The site on YjaB, a putative N-acetyltransferase from Oscillospiraceae, poses a mixed chemical problem. Acidic loop residues need polar partners to replace the water a binder displaces, while nearby strands and helices offer aromatic and aliphatic side chains to pack against. The binder here is a nanobody. All structures and binding effects below are computed predictions, not experimental measurements.

Target sequence: MIKPYTPDCQDRVMAIWLESTVQGHPFLPRAYWEKNFPVVRDQYLPSAETTLYVEDGKILGFLSLIDGTFIGALFVDPAHQGKGVGRALVEDAKGRYPQLTLAVYAQNTGAIGFYQRMGFQVVTEQPNEDSGLPELLMAWQREN

Starting nanobody: EVQLVESGGGLVQAGGSLRLSCVASGIDIEYSRLAWYRQPPGNERDWVATIWGDLTDYADSVKGRFTVSRDNAKNTLYLQMNSLEPEDTATYYCWDNRKFIWGQGTLVTVSS

Predicted starting complex, target first:
Amino acid sequence: MIKPYTPDCQDRVMAIWLESTVQGHPFLPRAYWEKNFPVVRDQYLPSAETTLYVEDGKILGFLSLIDGTFIGALFVDPAHQGKGVGRALVEDAKGRYPQLTLAVYAQNTGAIGFYQRMGFQVVTEQPNEDSGLPELLMAWQREN
Amino acid sequence: EVQLVESGGGLVQAGGSLRLSCVASGIDIEYSRLAWYRQPPGNERDWVATIWGDLTDYADSVKGRFTVSRDNAKNTLYLQMNSLEPEDTATYYCWDNRKFIWGQGTLVTVSS
Repeated sequence: MIKPYTPDCQDRVMAIWLESTVQGHPFLPRAYWEKNFPVVRDQYLPSAETTLYVEDGKILGFLSLIDGTFIGALFVDPAHQGKGVGRALVEDAKGRYPQLTLAVYAQNTGAIGFYQRMGFQVVTEQPNEDSGLPELLMAWQREN
Repeated sequence: EVQLVESGGGLVQAGGSLRLSCVASGIDIEYSRLAWYRQPPGNERDWVATIWGDLTDYADSVKGRFTVSRDNAKNTLYLQMNSLEPEDTATYYCWDNRKFIWGQGTLVTVSS
């Protein structure tokens, strides 16, 4: 079931984030993500609108919205991938907002495919302002 | 060093308009995801609008009244505010999430 983030979930959410982001970005070193860990934990996560996927009392994934309806994070525990957790989190966000946007590295073909299946379209490609690597700007809008 | 500097705030009557500017230095705003936030007196900062490439997004309370835009040649982010209401009174900040940089803010006061 989907439920809002509370600060007591921080350690679990950060563990999912680190394990999943490293797995999804083999083209960037683990040290890059570990360097960013304190900023994500202490600044990004507290300021985001975060929802959790919980099954049998266990958090299996999360989605964070920032700066409006930009998906800043969508991560699923690697041990529970392929069970529709990511889809459920995205569908929950679609139910709450008529527009969603995100960035995904061009080399992350798995994530691109996932978001395309979820109805997101590529808007443009540009360099990531921090890493310099190419990223895709993707968007979904509710049909009316 | 990265800096964001807001300007254009002031006193305006309800129904009026203002255009805010945020001049960036030390970054290239063409590729940045930039946002406007506002902090009403005695309250938390609230998200107002985001621009990233050609994509824009707005808080429900400002849709149809506010427009965010940028001028890459001037490295400047804009917020055009129309049909202002007293509840729009706030200090307005521009924000770059990836650089974790806020501007100093510019005060907008809307009189009834």

Numbering is sequential along each chain and follows no antibody scheme. Each trial modifies the reference, meaning the best design so far, and is compared with it.

## Trial 1: L55Y+W95H

L55 in CDR2 rests against target strand residues T101, V123, L137 and A139, and W95 in CDR3 hydrogen-bonds to target D67. The pair is disfavored by the calculation.

Y55 keeps only target T101 and L137, and H95 merely grazes target Y44. Binder N97 picks up a bond to target D67, but binder W47, T50 and D57 lose theirs to that loop's backbone. Poorer strand packing and a disturbed polar network could each contribute.

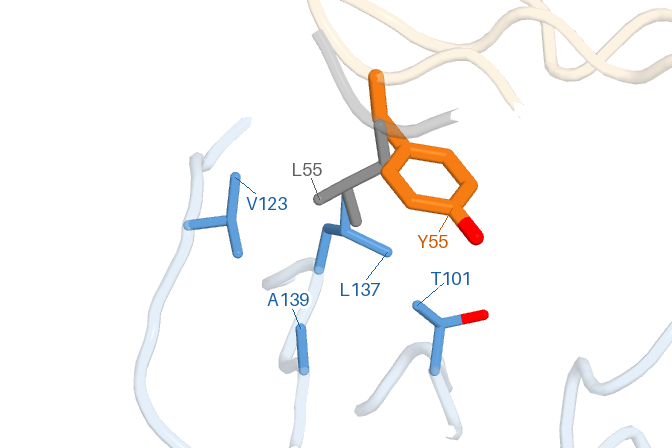
L55Y is shown with target T101, V123, L137 and A139, with the old side chain gray, the new one orange and the target's residues blue. Dashes in these pictures mark polar contacts in a single prediction; the text counts only contacts that most of the models share.

## Trial 2: T56S+W95Y+K99Y

T56 in CDR2 bonds through its backbone to target Q99. In CDR3, W95 bonds to target D67 and K99 lies against target E129. This combination ranks worse than the reference.

S56 preserves the backbone bond, but both tyrosines make only marginal contact with their acidic neighbors. Binder R98 also moves its salt bridge from target E135 to E129. Removing a hydrogen bond and a positive charge from an acidic surface is a plausible cost.

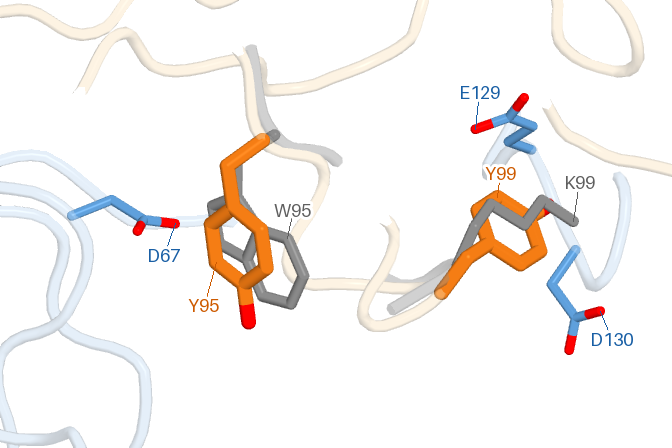
K99Y and W95Y are shown with target D67, E129 and D130.

## Trial 3: F100L

F100 in CDR3 touches Q43 on a target helix. Predicted affinity is higher with leucine, and F100L joins the reference.

L100 settles against target Y44 instead. A smaller, branched side chain may fit this helix better than a flat ring, and as the only replacement it can take the credit.

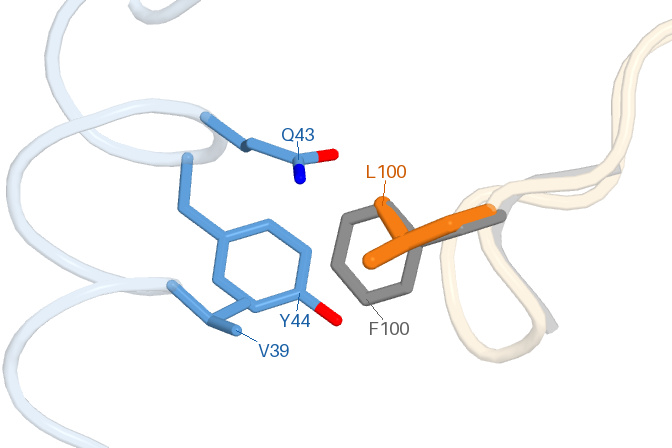
F100L is shown with target V39, Q43 and Y44.

## Trial 4: W52G+D57T+R98G

In CDR2, W52 covers target F70, L102, A103 and L137, and D57 hydrogen-bonds to target T69. R98 in CDR3 forms a salt bridge with target E135. The variant comes out far behind in the prediction.

No reliable binding arrangement emerges, so there are no new contacts to interpret. The glycines remove a large hydrophobic surface and a charge, and may loosen both loops, but the loss cannot be assigned to one replacement.

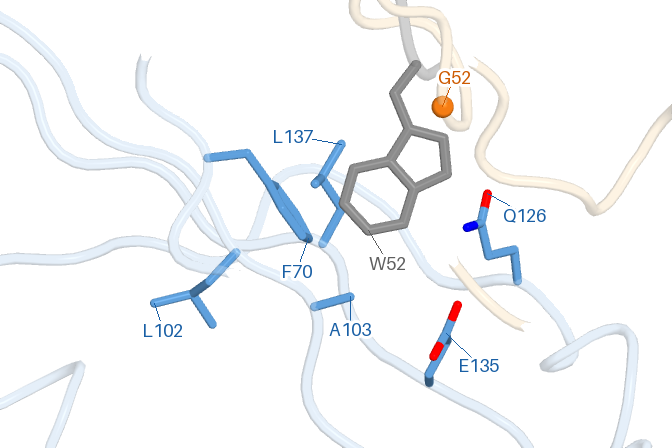
W52G is shown with target F70, L102, A103, Q126, E135 and L137.

## Trial 5: S32F+G53V

S32 in CDR1 hydrogen-bonds to target E129, while G53 in CDR2 only brushes target L137. Together, these replacements are expected to reduce affinity.

F32 lies against target E129 and V53 against target L137, but binder Y31 loses contact with target P127, and binder L55 with target T101. Trading a hydroxyl for a nonpolar ring beside a carboxylate may cost more than the added packing returns.

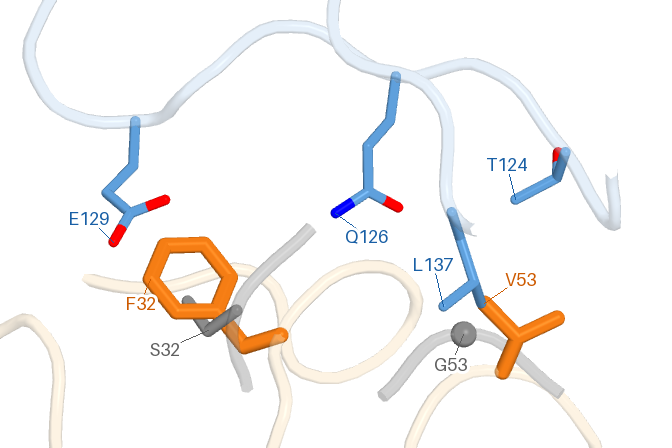
G53V and S32F are shown with target T124, Q126, E129 and L137.

## Trial 6: N97R

N97 in CDR3 sits against target Y44. With arginine there, the design ranks worse.

R97 retains that contact, reaches target I66, hydrogen-bonds to target S47 and forms a salt bridge with target D67. These contacts do not explain the result. One possibility is that confining and dehydrating a long, charged side chain outweighs the new interactions.

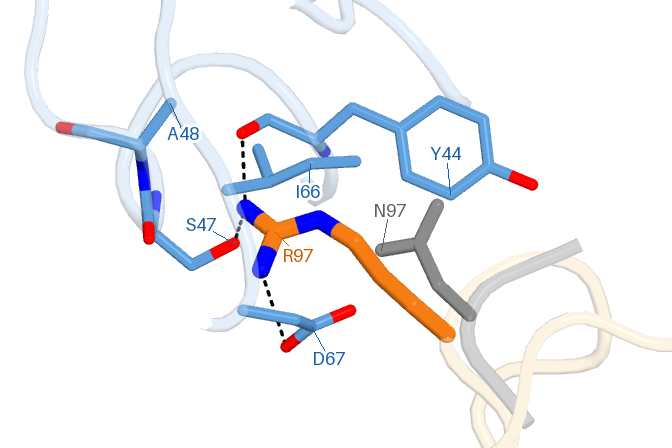
N97R is shown with target Y44, S47, A48, I66 and D67.

## Trial 7: Y31W+R33K+R98L

In CDR1, Y31 lies on target Q126 and P127, and R33 pairs with target D67 while touching target F70. R98 has its salt bridge to target E135. The calculation strongly disfavors this set.

W31 reproduces the tyrosine's contacts. K33 keeps the salt bridge but leaves target F70, and L98 touches target E129 with no charge to offer. Binder A35 and W95 also lose their hold on target D67, although N97 gains a bond to it. The arginine replacements look the likelier causes, though neither is isolated.

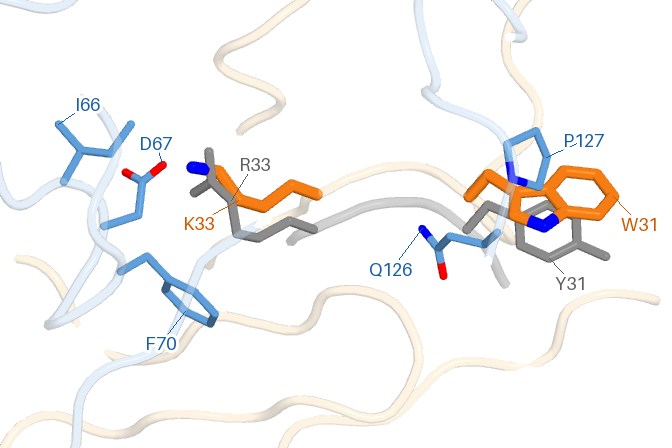
Y31W and R33K are shown with target I66, D67, F70, Q126 and P127.

## Trial 8: D28N+W52H+G53N

D28 in CDR1 has no lasting target contact. W52 spans target F70, L102, A103 and L137, and G53 just reaches the last of these. This variant comes out ahead in the prediction, and all three replacements are carried forward.

H52 covers less surface but retains target F70 and L137. N53 fits against target T124 and L137 and hydrogen-bonds to target Q126, which may compensate for the smaller ring. N28 remains out of contact, though removing a negative charge could help near an acidic target.

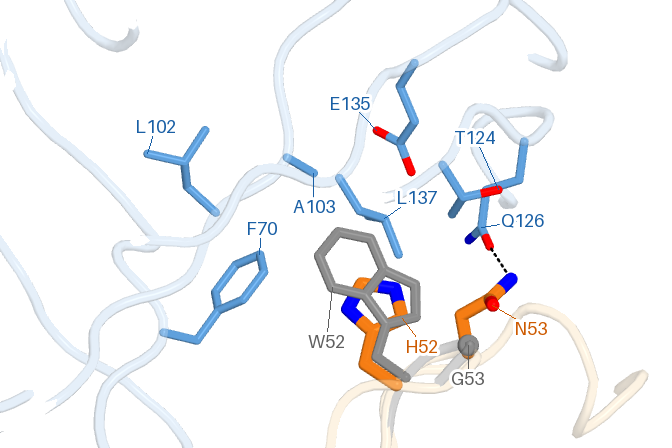
W52H and G53N are shown with target F70, L102, A103, T124, Q126, E135 and L137.

## Trial 9: N97L

Binder N97 still leans on target Y44. Leucine, similar in size but nonpolar, gives a much lower predicted affinity.

L97 contacts target Y44 and I66 and makes a backbone hydrogen bond to the former. Meanwhile, binder R98 loses its own backbone bond to target Y44, and binder H52 separates from target F70. Since arginine is also disfavored here, asparagine may support a CDR3 geometry that suits the wider interface.

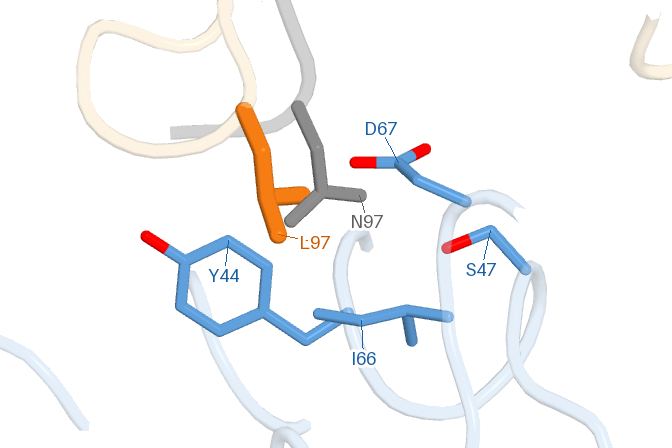
N97L is shown with target Y44, S47, I66 and D67.

## Trial 10: D54V+K99R

D54 in CDR2 has no consistent partner, and K99 rests against target E129. The pair is favored by the calculation and enters the reference.

V54 only skims target V123. R99 forms a salt bridge with target E129, as does binder R98, which gives up target E135. The close approach between binder D96 and the like-charged target E129 disappears. Better charge matching is the likely explanation, and either replacement could contribute.

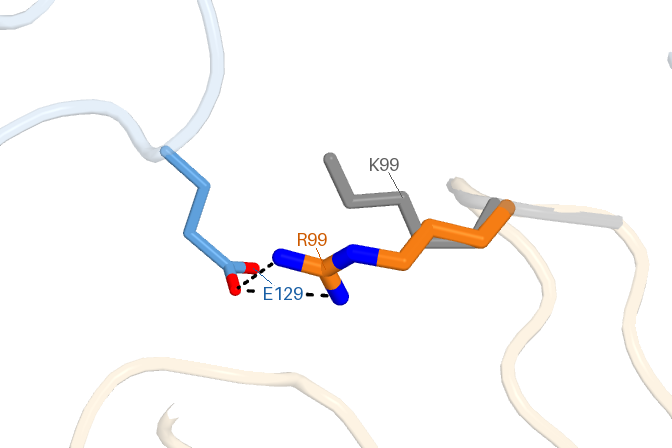
K99R is shown with target E129.

## Trial 11: R33K+L55S

R33 lies across target I66 and F70 and pairs with target D67, while L55 covers target T101, V123 and L137. The design ranks far worse with these replacements.

The nanobody can no longer be placed with confidence. Lysine preserves charge but lacks arginine's flat guanidinium group, and serine offers little nonpolar surface, so both patches may weaken at once.

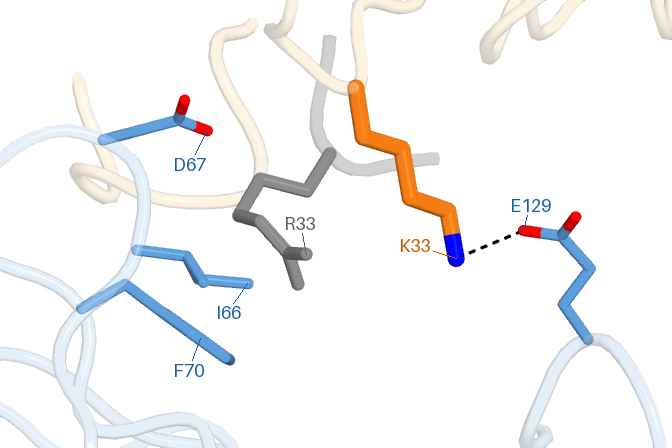
R33K is shown with target I66, D67, F70 and E129.

## Trial 12: R33T

Here R33 alone changes, at its contact with target I66, D67 and F70. Threonine is expected to reduce affinity sharply.

Again, no dependable complex is predicted. A short, neutral side chain presumably supplies neither the salt bridge nor the reach to the hydrophobic residues. This replacement isolates the importance of binder position 33.

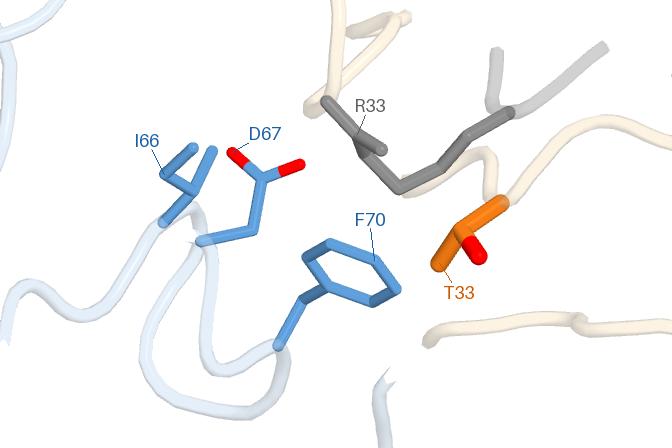
R33T is shown with target I66, D67 and F70.

## Trial 13: H52Y

H52 in CDR2 contacts target F70 and L137. Tyrosine ranks about the same, so the reference keeps histidine.

Y52 adds contact with target A103 and hydrogen bonds to target Q126 and E135, without a clear benefit. Tryptophan, histidine and tyrosine all reach target F70 and L137, which suggests that this shared packing is the position's main job.

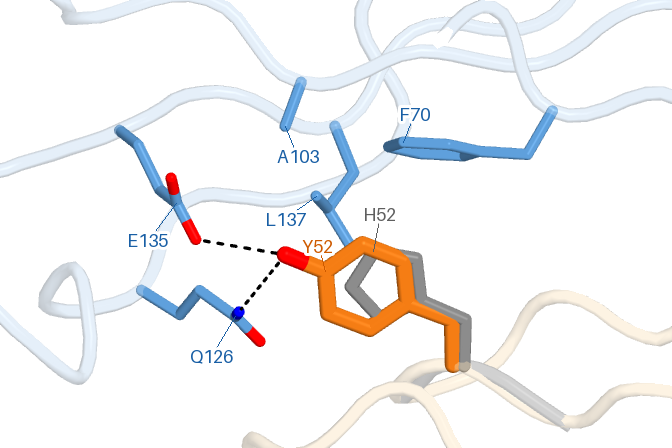
H52Y is shown with target F70, A103, Q126, E135 and L137.

## Trial 14: Y31S+R98F

Y31 rests on target Q126 and P127, with a backbone bond to the glutamine. R98 forms salt bridges with target E129 and D130 and a backbone bond to target Y44. Predicted affinity is far lower for this pair.

The nanobody docks differently, with S31 out of steady contact and F98 against target I66 and F70, its backbone bonded to target T101. Losing both CDR1 packing and charge pairing may undermine the original orientation.

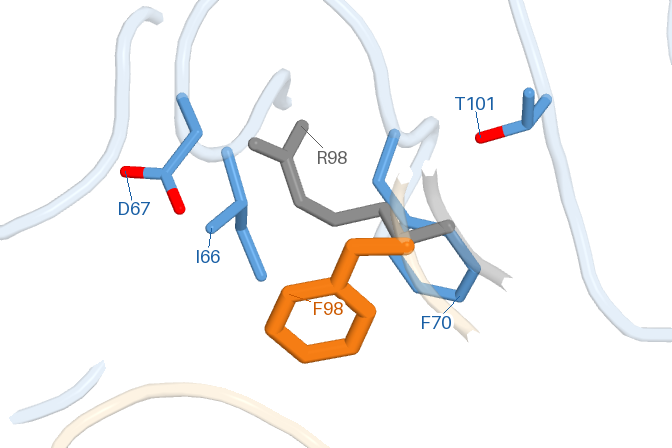
R98F is shown with target I66, D67, F70 and T101, with the old binder laid onto the new pose.

## Trial 15: T50I+L100V

T50 in CDR2 hydrogen-bonds to the backbone of target D67, and L100 now touches both target Q43 and Y44. The result comes out behind in the prediction.

I50 still contacts target D67 but has no hydroxyl to bond with, and binder D57 loses its bond to the backbone of target T69. V100 reaches only target Q43. Weaker loop bonding, reduced helix coverage or both could be responsible.

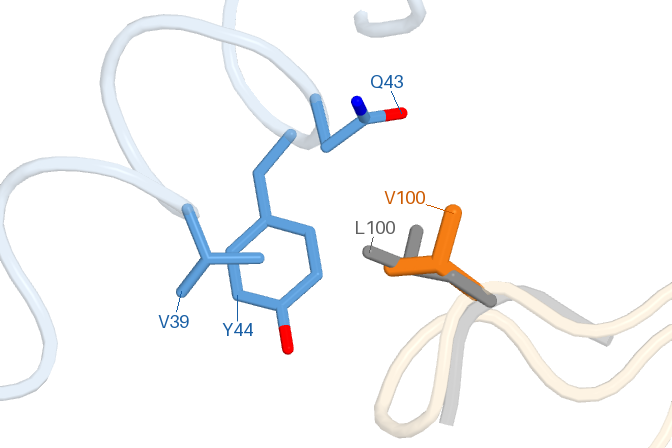
L100V is shown with target V39, Q43 and Y44.

## Trial 16: N53L+R98Y

N53 touches target T124 and L137 and bonds to target Q126, while R98 engages target Y44, E129 and D130. These replacements are heavily disfavored by the calculation.

The binding orientation changes, leaving L53 in faint contact with target Y44. Y98 sits on target I66 and F70 with a backbone bond to target T101. The resemblance to F98 suggests that an aromatic here encourages a less favorable arrangement, although neither is tested alone.

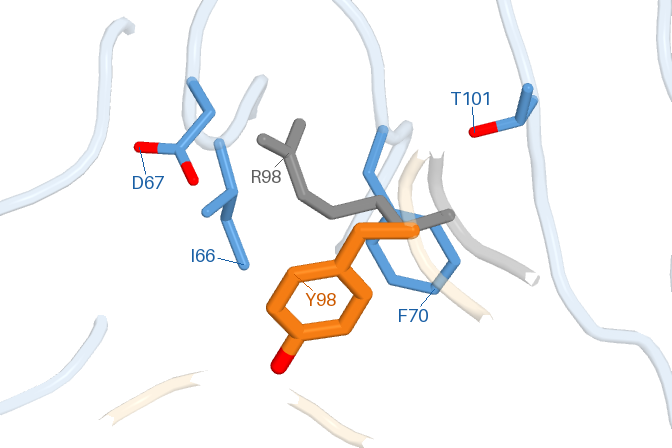
R98Y is shown with target I66, D67, F70 and T101, with the old binder laid onto the new pose.

## What the predictions favor

The best design carries D28N+W52H+G53N+D54V+K99R+F100L. It ranks far better than the starting nanobody, and its interface is predicted with confidence.

Final sequence: EVQLVESGGGLVQAGGSLRLSCVASGINIEYSRLAWYRQPPGNERDWVATIHNVLTDYADSVKGRFTVSRDNAKNTLYLQMNSLEPEDTATYYCWDNRRLIWGQGTLVTVSS

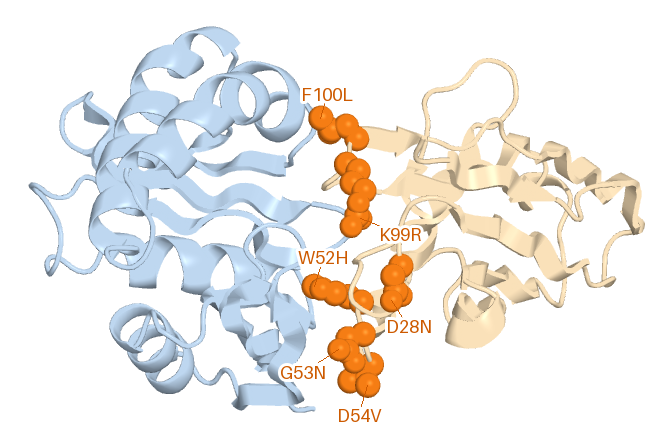
The whole final complex is shown with the target pale blue, the binder pale orange and the side chains that differ from the start as orange spheres.

Around target D67, the predictions favor binder R33, which combines a salt bridge with packing against target I66 and F70. Binder Y37, W47, T50, D57 and W95 supply hydrogen bonds to the same loop. At target E129 and D130, they favor arginines at binder positions 98 and 99, with the small, polar S32 alongside.

Across the target strands, the preferred binder has an aromatic at 31, a ring such as histidine or tyrosine at 52, asparagine at 53 and leucine at 55. Against the helix, single replacements support asparagine at 97 and leucine at 100. Most other preferences rest on combined replacements or modelled contacts and are less certain.

The predictions argue against shortening R33, removing the charge at 98, stripping side chains from 52 or 55, and putting nonpolar groups where the acidic loops receive hydrogen bonds. Extra contacts alone do not ensure a better ranking: the favored designs match the target's charge and shape while keeping the network around target D67 intact.